The target is a copper-binding protein from Alphaproteobacteria.

Target sequence: MTRSESLMLASLALTFPAATLAGQPDWSHPMPVHVDLSSFKFAPATIRLKAGQPVLLHLVNASSGGHDFTAKDFFAAASVRSSDAAKISKGSIEVAGHQSAEVALVPKAGRYSLRCSHAFHSTLGMKGTILVQ

Starting antibody Fv, numbered sequentially along each chain: VH: EVQLVQSGAEVKKPGESLKISCKGSGYISTNVLIGWVRQMPGKGLEWMGIIIIDNGVARYSPSFQGQVTISADKSITTAYLQWSSLKASDTAMYYCARDNSDTRPVFEHWGQGTLVTVSS VL: DIVMTQTPLSSPVTLGQPASISCRSSQSLVLSDGTNALYWLQQRPGQPPRLLIYEASKRYSGVPDRFSGSGAGTDFTLKISRVEAEDVGVYYCMQAYQLPLTFGGGTKVEIK

Predicted structure:
């Protein structure tokens, strides 16, 4: 006459919380931000963002020639979605004629310069400002 | 390979009009810039202006604004430099230079030059 | 307008010896991405100009490696490590920082 012992583990559940993703932005609903790269200008020429708010930067080149979105300090300060990081080379996103590009990022507070680095483009006025407040 | 061929030398009198040309090859893309540069006899280079072939928009040096007209014919890949009334001081060599706006170098290709002589 | 000042005006050089050309701008040519909007052209006697160096230090395709550019901001240098007979001509710096585009006055390199 023996009963089976049911183990009572009123024990410390040293269940470790799953490693949280607390250091990663929520990429599920980034705020869309549209920028046109045509006619040797950025439109808008001043891009206004909120610090810490995830954005989806949507760059559209409707012209026949290539343009880029060169903003070295802006991209260096931002937290870029890892799947988009390869789209940025030397602080610049190249957008071929009749193409578009999308990059998700969390911008850091600051005022940043923007230019197209193609020959003569910023000289002809293709430059702007990114203001993150 | 890009080549720029300019129209031939001109001998003119003061007050006459003139239109010189710069024809490029391989301008199937429309995102090309053509600049015009003056070189007076025995002098250095002076930038006159630049035109976007695709849309015909020109920008001028202040020294040449209102003195010349820069234009383009996209269908034959040709840029033009034009005077409505030549002066003796317009005697110079005129170069065109092309820039492919898809790259970082500027003025990668130059025409052979057009010598314009204006004398009474 | 940005004033571009070249020195020397003339540089007579023994064949095979170095030449050094200075270009100074009246204001900084550093663009917002750190690029120097400074360019070097060569004009051989009786020929159109040709591009040698872009963005202060980058050698254009087909330019011999004896040509090098350096400097930043307002002070720039073109060097020819060993001058050859074909290097005779006038050298110009040019800025593309802003319109109007402006050139230096030129430096004549010649064999003595």
């Amino acid at each position: 006459m023996t009963r089976s012992e049911s183990l009572m583990l009123a024990s410390l559940a040293l269940t470790f919380p799953a490693a949280t993703l607390a250091g990663q932005p929520d990429w599920s609903h980034p705020m869309p931000v549209h920028v046109d790269l045509s006619s040797f200008k950025f439109a808008p020429a001043t891009i206004r963002l909120k610090a810490g708010q995830p954005v989806l930067l949507h760059l559209v080149n409707a012209s026949s020639g290539g343009h880029d979105f060169t903003a070295k300090d802006f991209f260096a300060a931002a937290s870029v979605r890892s799947s988009d990081a390869a789209k940025i080379s030397k602080g610049s996103i190249e957008v071929a004629g009749h193409q578009s590009a999308e990059v998700a990022l969390v911008p850091k507070a600051g005022r940043y310069s923007l230019r197209c680095s193609h020959a003569f483009h910023s000289t002809l006025g293709m430059k702007g400002t990114i203001l993150v407040q | 390979e890009v080549q720029l061929v300019q129209s031939g030398a001109e001998v003119k009198k003061p007050g006459e009009s003139l239109k010189i040309s710069c024809k490029g090859s391989g301008y199937i893309s429309t995102n090309v810039l053509i600049g015009w540069v003056r070189q007076m006899p025995g002098k250095g280079l002076e930038w006159m202006g630049i035109i976007i072939i695709d849309n015909g928009v020109a920008r001028y040096s202040p020294s040449f604004q209102g003195q010349v007209t820069i234009s383009a014919d996209k269908s034959i890949t040709t840029a033009y430099l034009q005077w409505s009334s030549l002066k003796a001081s317009d005697t110079a060599m005129y170069y065109c230079a092309r820039d492919n706006s898809d790259t970082r170098p500027v003025f990668e290709h130059w025409g052979q030059g057009t010598l314009v002589t204006v004398s009474s | 307008d940005i004033v571009m000042t070249q020195t020397p005006l003339s540089s007579p050089v023994t064949l095979g010896q170095p030449a050094s050309i200075s270009c100074r701008s009246s204001q900084s040519l550093v663009l917002s991405d750190g690029t120097n909007a400074l360019y070097w052209l060569q004009q051989r006697p009786g020929q159109p100009p040709r591009l040698l160096i872009y963005e202060a230090s980058k050698r254009y395709s087909g330019v011999p490696d004896r040509f090098s550019g350096s400097g930043a901001g307002t002070d720039f240098t073109l060097k020819i490590s060993r001058v050859e007979a074909e290097d005779v001509g006038v050298y110009y710096c040019m800025q593309a920082y802003q319109l109007p585009l402006t050139f230096g006055g030129g430096t004549k390199v010649e064999i003595k």

All structures and changes in binding described here are predicted, and none has been measured.

The first mutant carries L:Y97F (H: and L: mark the heavy and light chains; target residues have no prefix). In the starting template, this CDR-L3 tyrosine only grazes Thr123. The substitution is computed to be strongly unfavorable. Phenylalanine makes the same marginal contact, while H:Arg104 loses its hydrogen bond to Ser117 and H:Ile52 gains contact with Leu124. The local contacts do not explain so large a penalty.

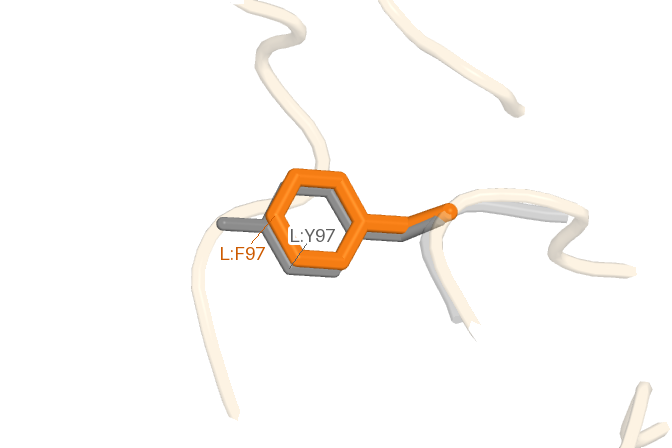
L:Y97F, with the old binder laid onto the new pose and no target residue near enough to draw; close-ups show old side chains in gray, new ones in orange and target residues in blue. In every panel, a dashed line is a polar contact in that particular model; only those that persist from model to model count as bonds in the text.

H:R59L/H:T103V replaces an arginine that hydrogen-bonds to the Leu124 backbone and a CDR-H3 threonine whose backbone pairs with that of Ala119. The combination is computed to be highly unfavorable. No reliable pose emerges. Leucine cannot supply the arginine's hydrogen bond, but this mutant cannot separate the two effects.

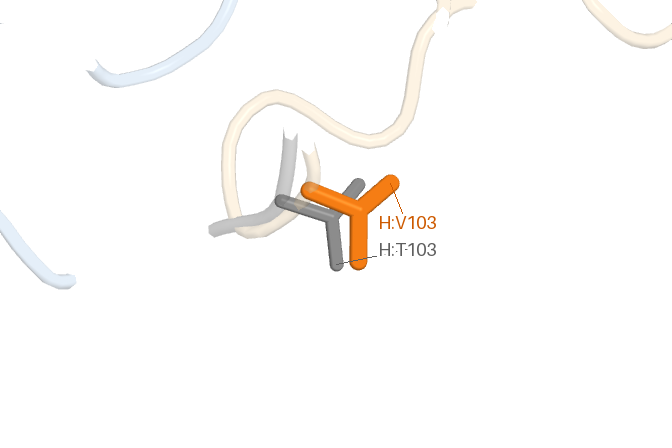
H:T103V, with no target residue near enough to draw.

H:V106R alters a CDR-H3 valine resting against Ala119 and Phe120, and is computed to be unfavorable. Arginine finds no stable partner and the pose shifts. Contacts form with Ser39 and Leu124, but hydrogen bonds to Ser64 and His118 are lost. A long, charged side chain probably suits this nonpolar patch poorly.

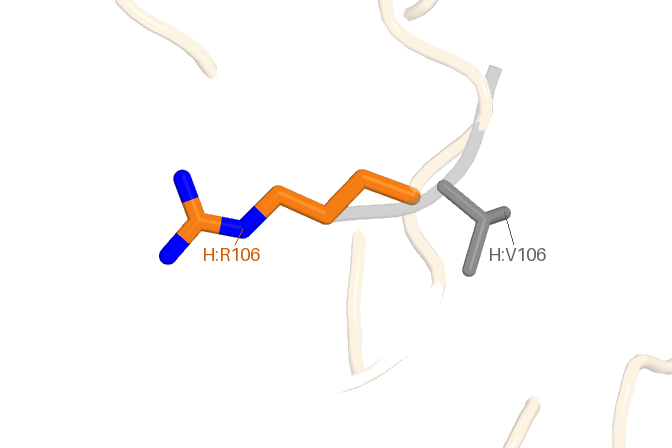
H:V106R, with the old binder laid onto the new pose and no target residue within drawing range.

In CDR-L1, L:L31E replaces a leucine lying against Arg115. This change is computed to be favorable, and the mutant becomes the template. Glutamate keeps the packing and adds a salt bridge to Arg115, while H:Thr30 gains a hydrogen bond to the Gly65 backbone. A polar partner likely serves the arginine's guanidinium group better than a hydrocarbon does.

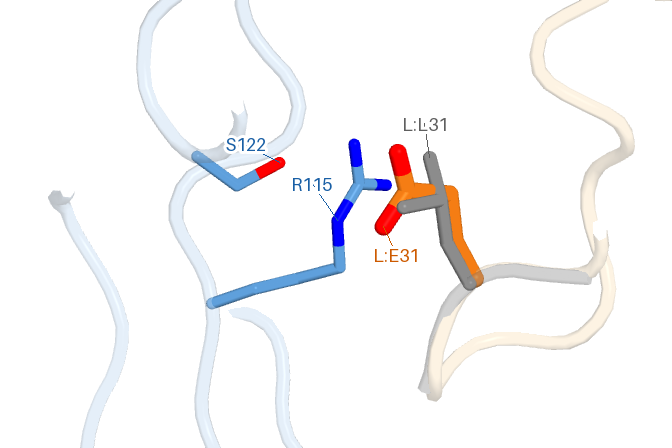
L:L31E with Arg115 and Ser122.

H:D99F exchanges a CDR-H3 aspartate that contacts Phe120 for an aromatic residue. The computed effect is strongly unfavorable. The new ring touches Ala119 and Phe120, but H:Leu33 loses contact with Phe120 and the backbone hydrogen bond between H:Thr103 and Ala119 disappears. The added bulk appears to displace its neighbors.

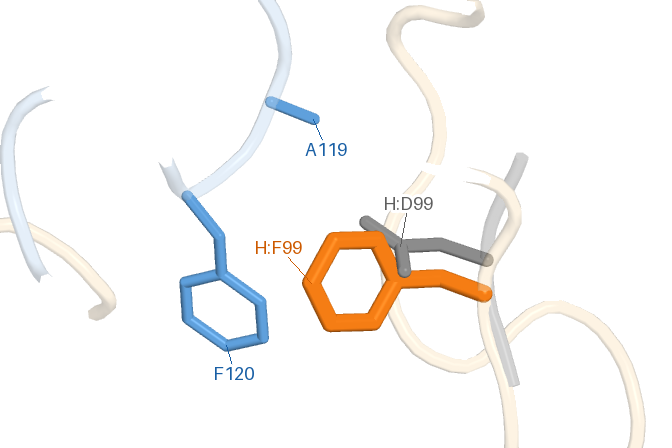
H:D99F with Ala119 and Phe120.

H:S101W/L:T35V changes both chains. In CDR-H3, H:Ser101 lies against His121 and hydrogen-bonds through its backbone to His118 and His121; in CDR-L1, L:Thr35 scarcely reaches Arg115. Computed to be favorable, the pair enters the template. Tryptophan preserves the backbone bonds, fits against Phe40, Ser63, Gly65, His67 and His121, and hydrogen-bonds to His121 and the Gly66 backbone. Nearby, H:Asn31 gains hydrogen bonds to Ser64 as H:Thr30 releases Ser64 and Gly65. L:Val35 remains peripheral. The contacts suggest that the indole fills space left empty by serine, although this mutant does not isolate its contribution.

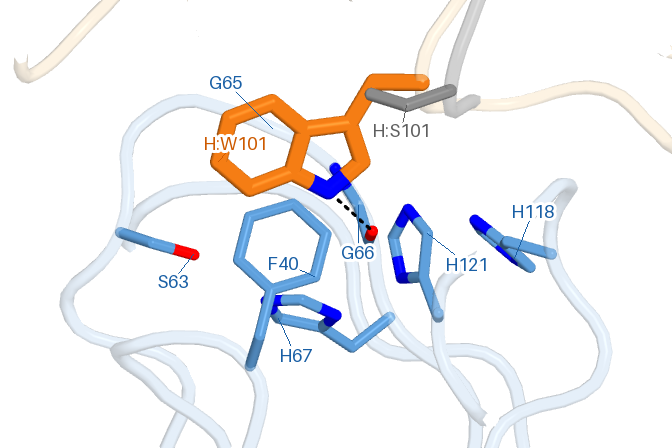
H:S101W with Phe40, Ser63, Gly65, Gly66, His67, His118 and His121.

H:D99S again replaces the aspartate beside Phe120. It is computed to be favorable and is carried forward. Serine still contacts Phe120, and no new interaction accounts for the gain. A small, neutral residue plausibly avoids the cost of burying a carboxylate against the ring without crowding the site.

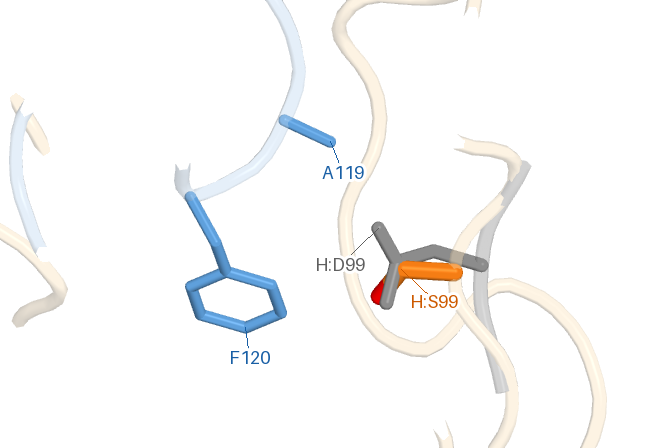
H:D99S with Ala119 and Phe120.

H:W101S restores serine in place of the tryptophan that spans Phe40, the Ser63–His67 segment and His121. The reversion is computed to be very unfavorable. The antibody can no longer be placed on the target with confidence. Because L:Val35 is retained, the result indicates that this template depends on the indole.

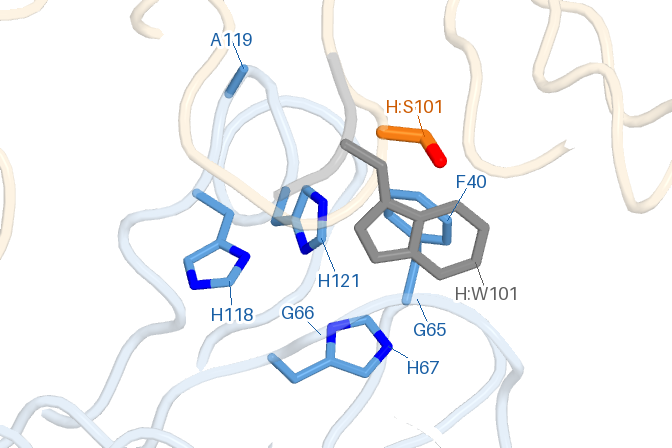
H:W101S laid onto the earlier pose, with Phe40, Gly65, Gly66, His67, His118, Ala119 and His121.

H:N31H/H:I52W replaces a CDR-H1 asparagine, which touches Gly65 and hydrogen-bonds to the Ser64 backbone and side chain, and a CDR-H2 isoleucine seated against Phe40 and Leu124. Together they are computed to be unfavorable. Histidine keeps the packing and the backbone bond but loses the bond to the serine hydroxyl. The new tryptophan meets Ser39 instead of the nonpolar pair, while H:Leu33 loses Phe40 and H:Trp101 trades Ser63 for Ser39. Either the missing bond or the disturbed packing could be responsible.

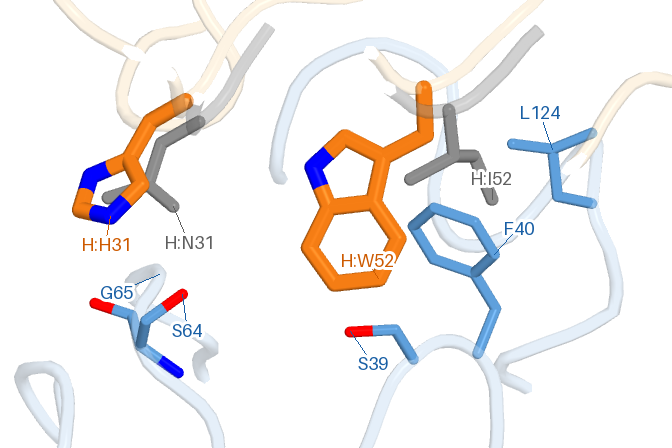
H:N31H/H:I52W with Ser39, Phe40, Ser64, Gly65 and Leu124.

H:R59S/L:D33Y removes an arginine that now only brushes Leu124 and a CDR-L1 aspartate that contacts Thr70 and forms a salt bridge with Arg115. This mutant is computed to be strongly unfavorable. Serine remains marginal, and tyrosine lies against Lys72 and Ser117 instead of Arg115. Loss of the salt bridge is a likely cause, though a contribution from H:R59S cannot be excluded.

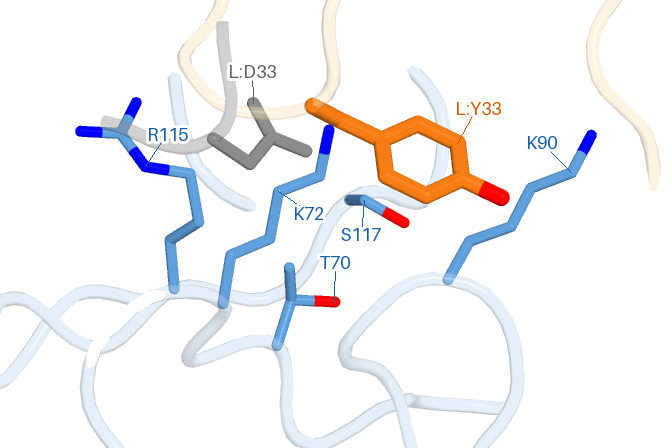
L:D33Y with Thr70, Lys72, Lys90, Arg115 and Ser117.

H:T103V, now alone, changes the threonine whose backbone bonds to Ala119. It is computed to be about neutral, and the template is kept. Valine makes the same bond, so the hydroxyl seems dispensable. This points toward H:R59L as the liability in the earlier pair, although the template has since changed.

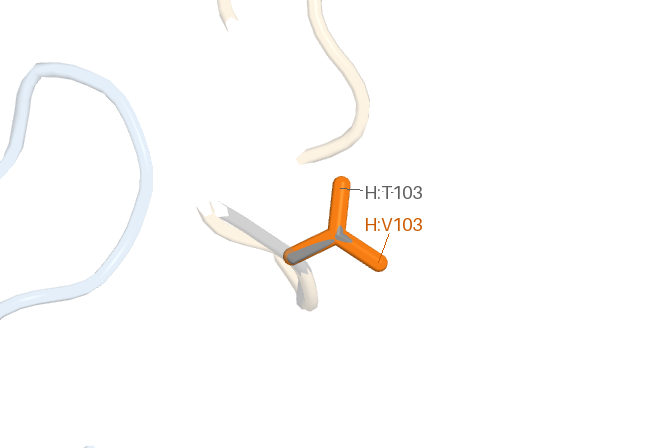
H:T103V, with no target residue close enough to show.

With H:S99H, an imidazole replaces the small side chain next to Phe120. The result is computed to be unfavorable. Histidine contacts Ala119 and Phe120 and hydrogen-bonds to the Ala119 backbone, but H:Thr103 loses its bond to that alanine and H:Val106 its packing against it. As with phenylalanine, a ring here seems to disrupt more than it adds.

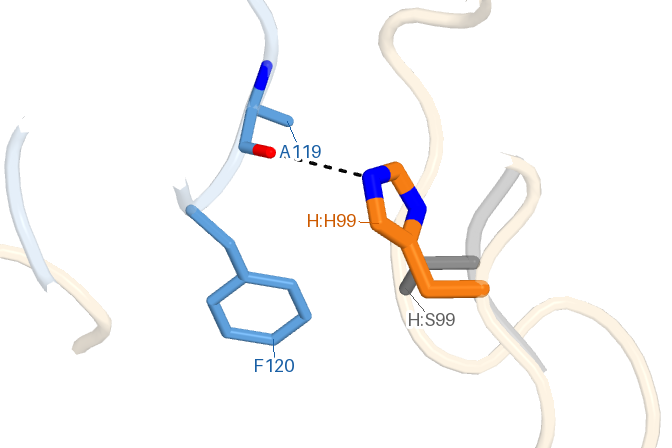
H:S99H with Ala119 and Phe120.

H:S99F/L:E31D enlarges the same serine beside Phe120 and shortens the glutamate paired with Arg115. The outcome is computed to be highly unfavorable. There is no dependable pose to inspect. Crowding by H:Phe99 would agree with the other ring substitutions there, while the effect of L:Asp31 remains unresolved.

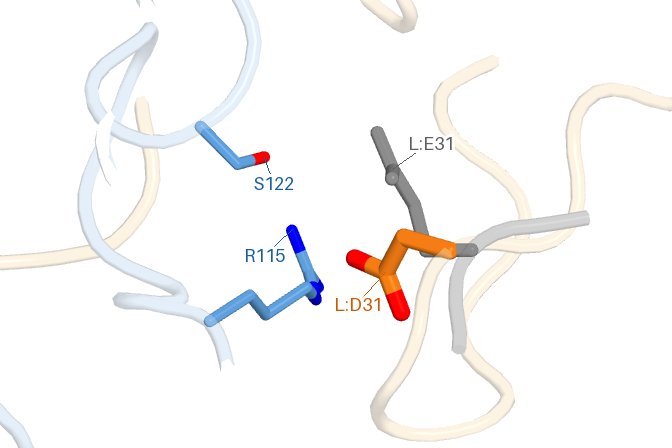
L:E31D laid onto the earlier pose, with Arg115 and Ser122.

For L:Q98T, at a CDR-L3 glutamine that hardly reaches Thr123, computed binding is essentially unchanged, and the template stands. Threonine is equally peripheral, which probably explains the tolerance.

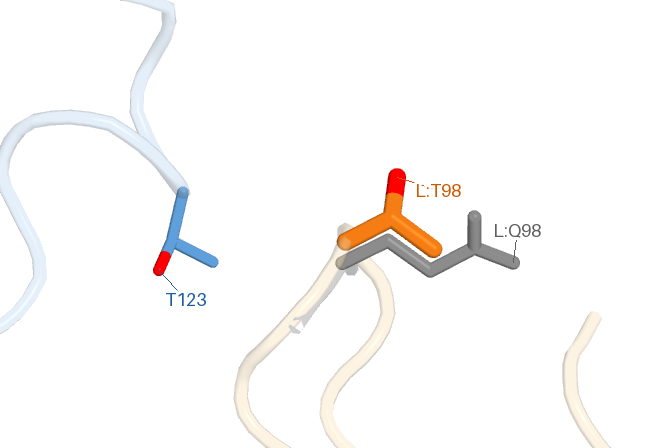
L:Q98T with Thr123.

L:E31Q removes the charge from the glutamate that lies along Arg115 and forms a salt bridge with it. The substitution is computed to be roughly neutral and is not adopted. Glutamine retains the packing and hydrogen-bonds to Arg115 and Ser122, apparently compensating for the lost ion pair.

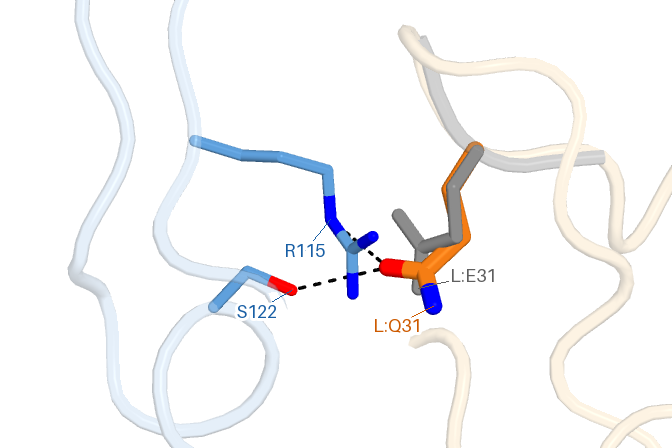
L:E31Q with Arg115 and Ser122.

The best design carries H:D99S/H:S101W/L:L31E/L:T35V. Its binding is computed to be far more favorable than that of the starting Fv, and its interface is modelled with confidence.

Final sequence: VH: EVQLVQSGAEVKKPGESLKISCKGSGYISTNVLIGWVRQMPGKGLEWMGIIIIDNGVARYSPSFQGQVTISADKSITTAYLQWSSLKASDTAMYYCARSNWDTRPVFEHWGQGTLVTVSS VL: DIVMTQTPLSSPVTLGQPASISCRSSQSLVESDGVNALYWLQQRPGQPPRLLIYEASKRYSGVPDRFSGSGAGTDFTLKISRVEAEDVGVYYCMQAYQLPLTFGGGTKVEIK

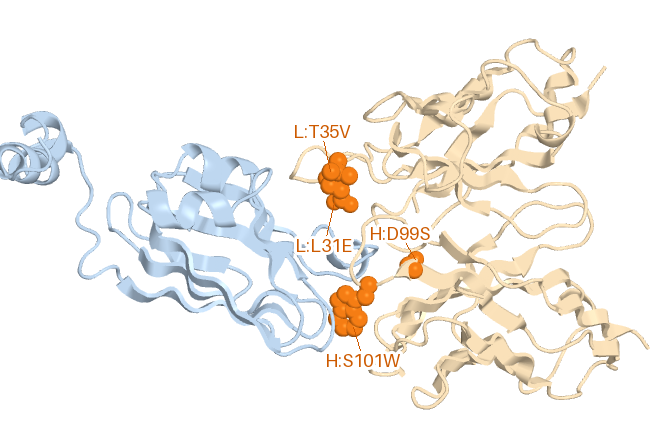
The final complex, with the target in pale blue, the binder in pale orange and side chains that differ from the start as orange spheres.

Against this target, the predictions favor an interface built around CDR-H3. H:Trp101 supplies a large, hydrogen-bonding aromatic group among Phe40, Gly65, His67 and His121, whereas H:99 is best small and neutral. Phe120 is surrounded by nonpolar residues: H:Ile50, H:Val106, H:Phe107, L:Ala96 and L:Leu101. Arg115 is best met by polar partners, glutamate or glutamine at L:31 alongside L:Asp33. Valine is tolerated at H:103, which bonds through its backbone, as is threonine at the peripheral L:98.

The predictions disfavor rings at H:99, serine at H:101, arginine at H:106 and, for unclear reasons, phenylalanine in place of L:Tyr97. On the weaker evidence of paired substitutions, they also favor keeping H:Asn31 at Ser64, H:Ile52 against Phe40 and Leu124, H:Arg59 near Leu124, and the salt bridge from L:Asp33 to Arg115.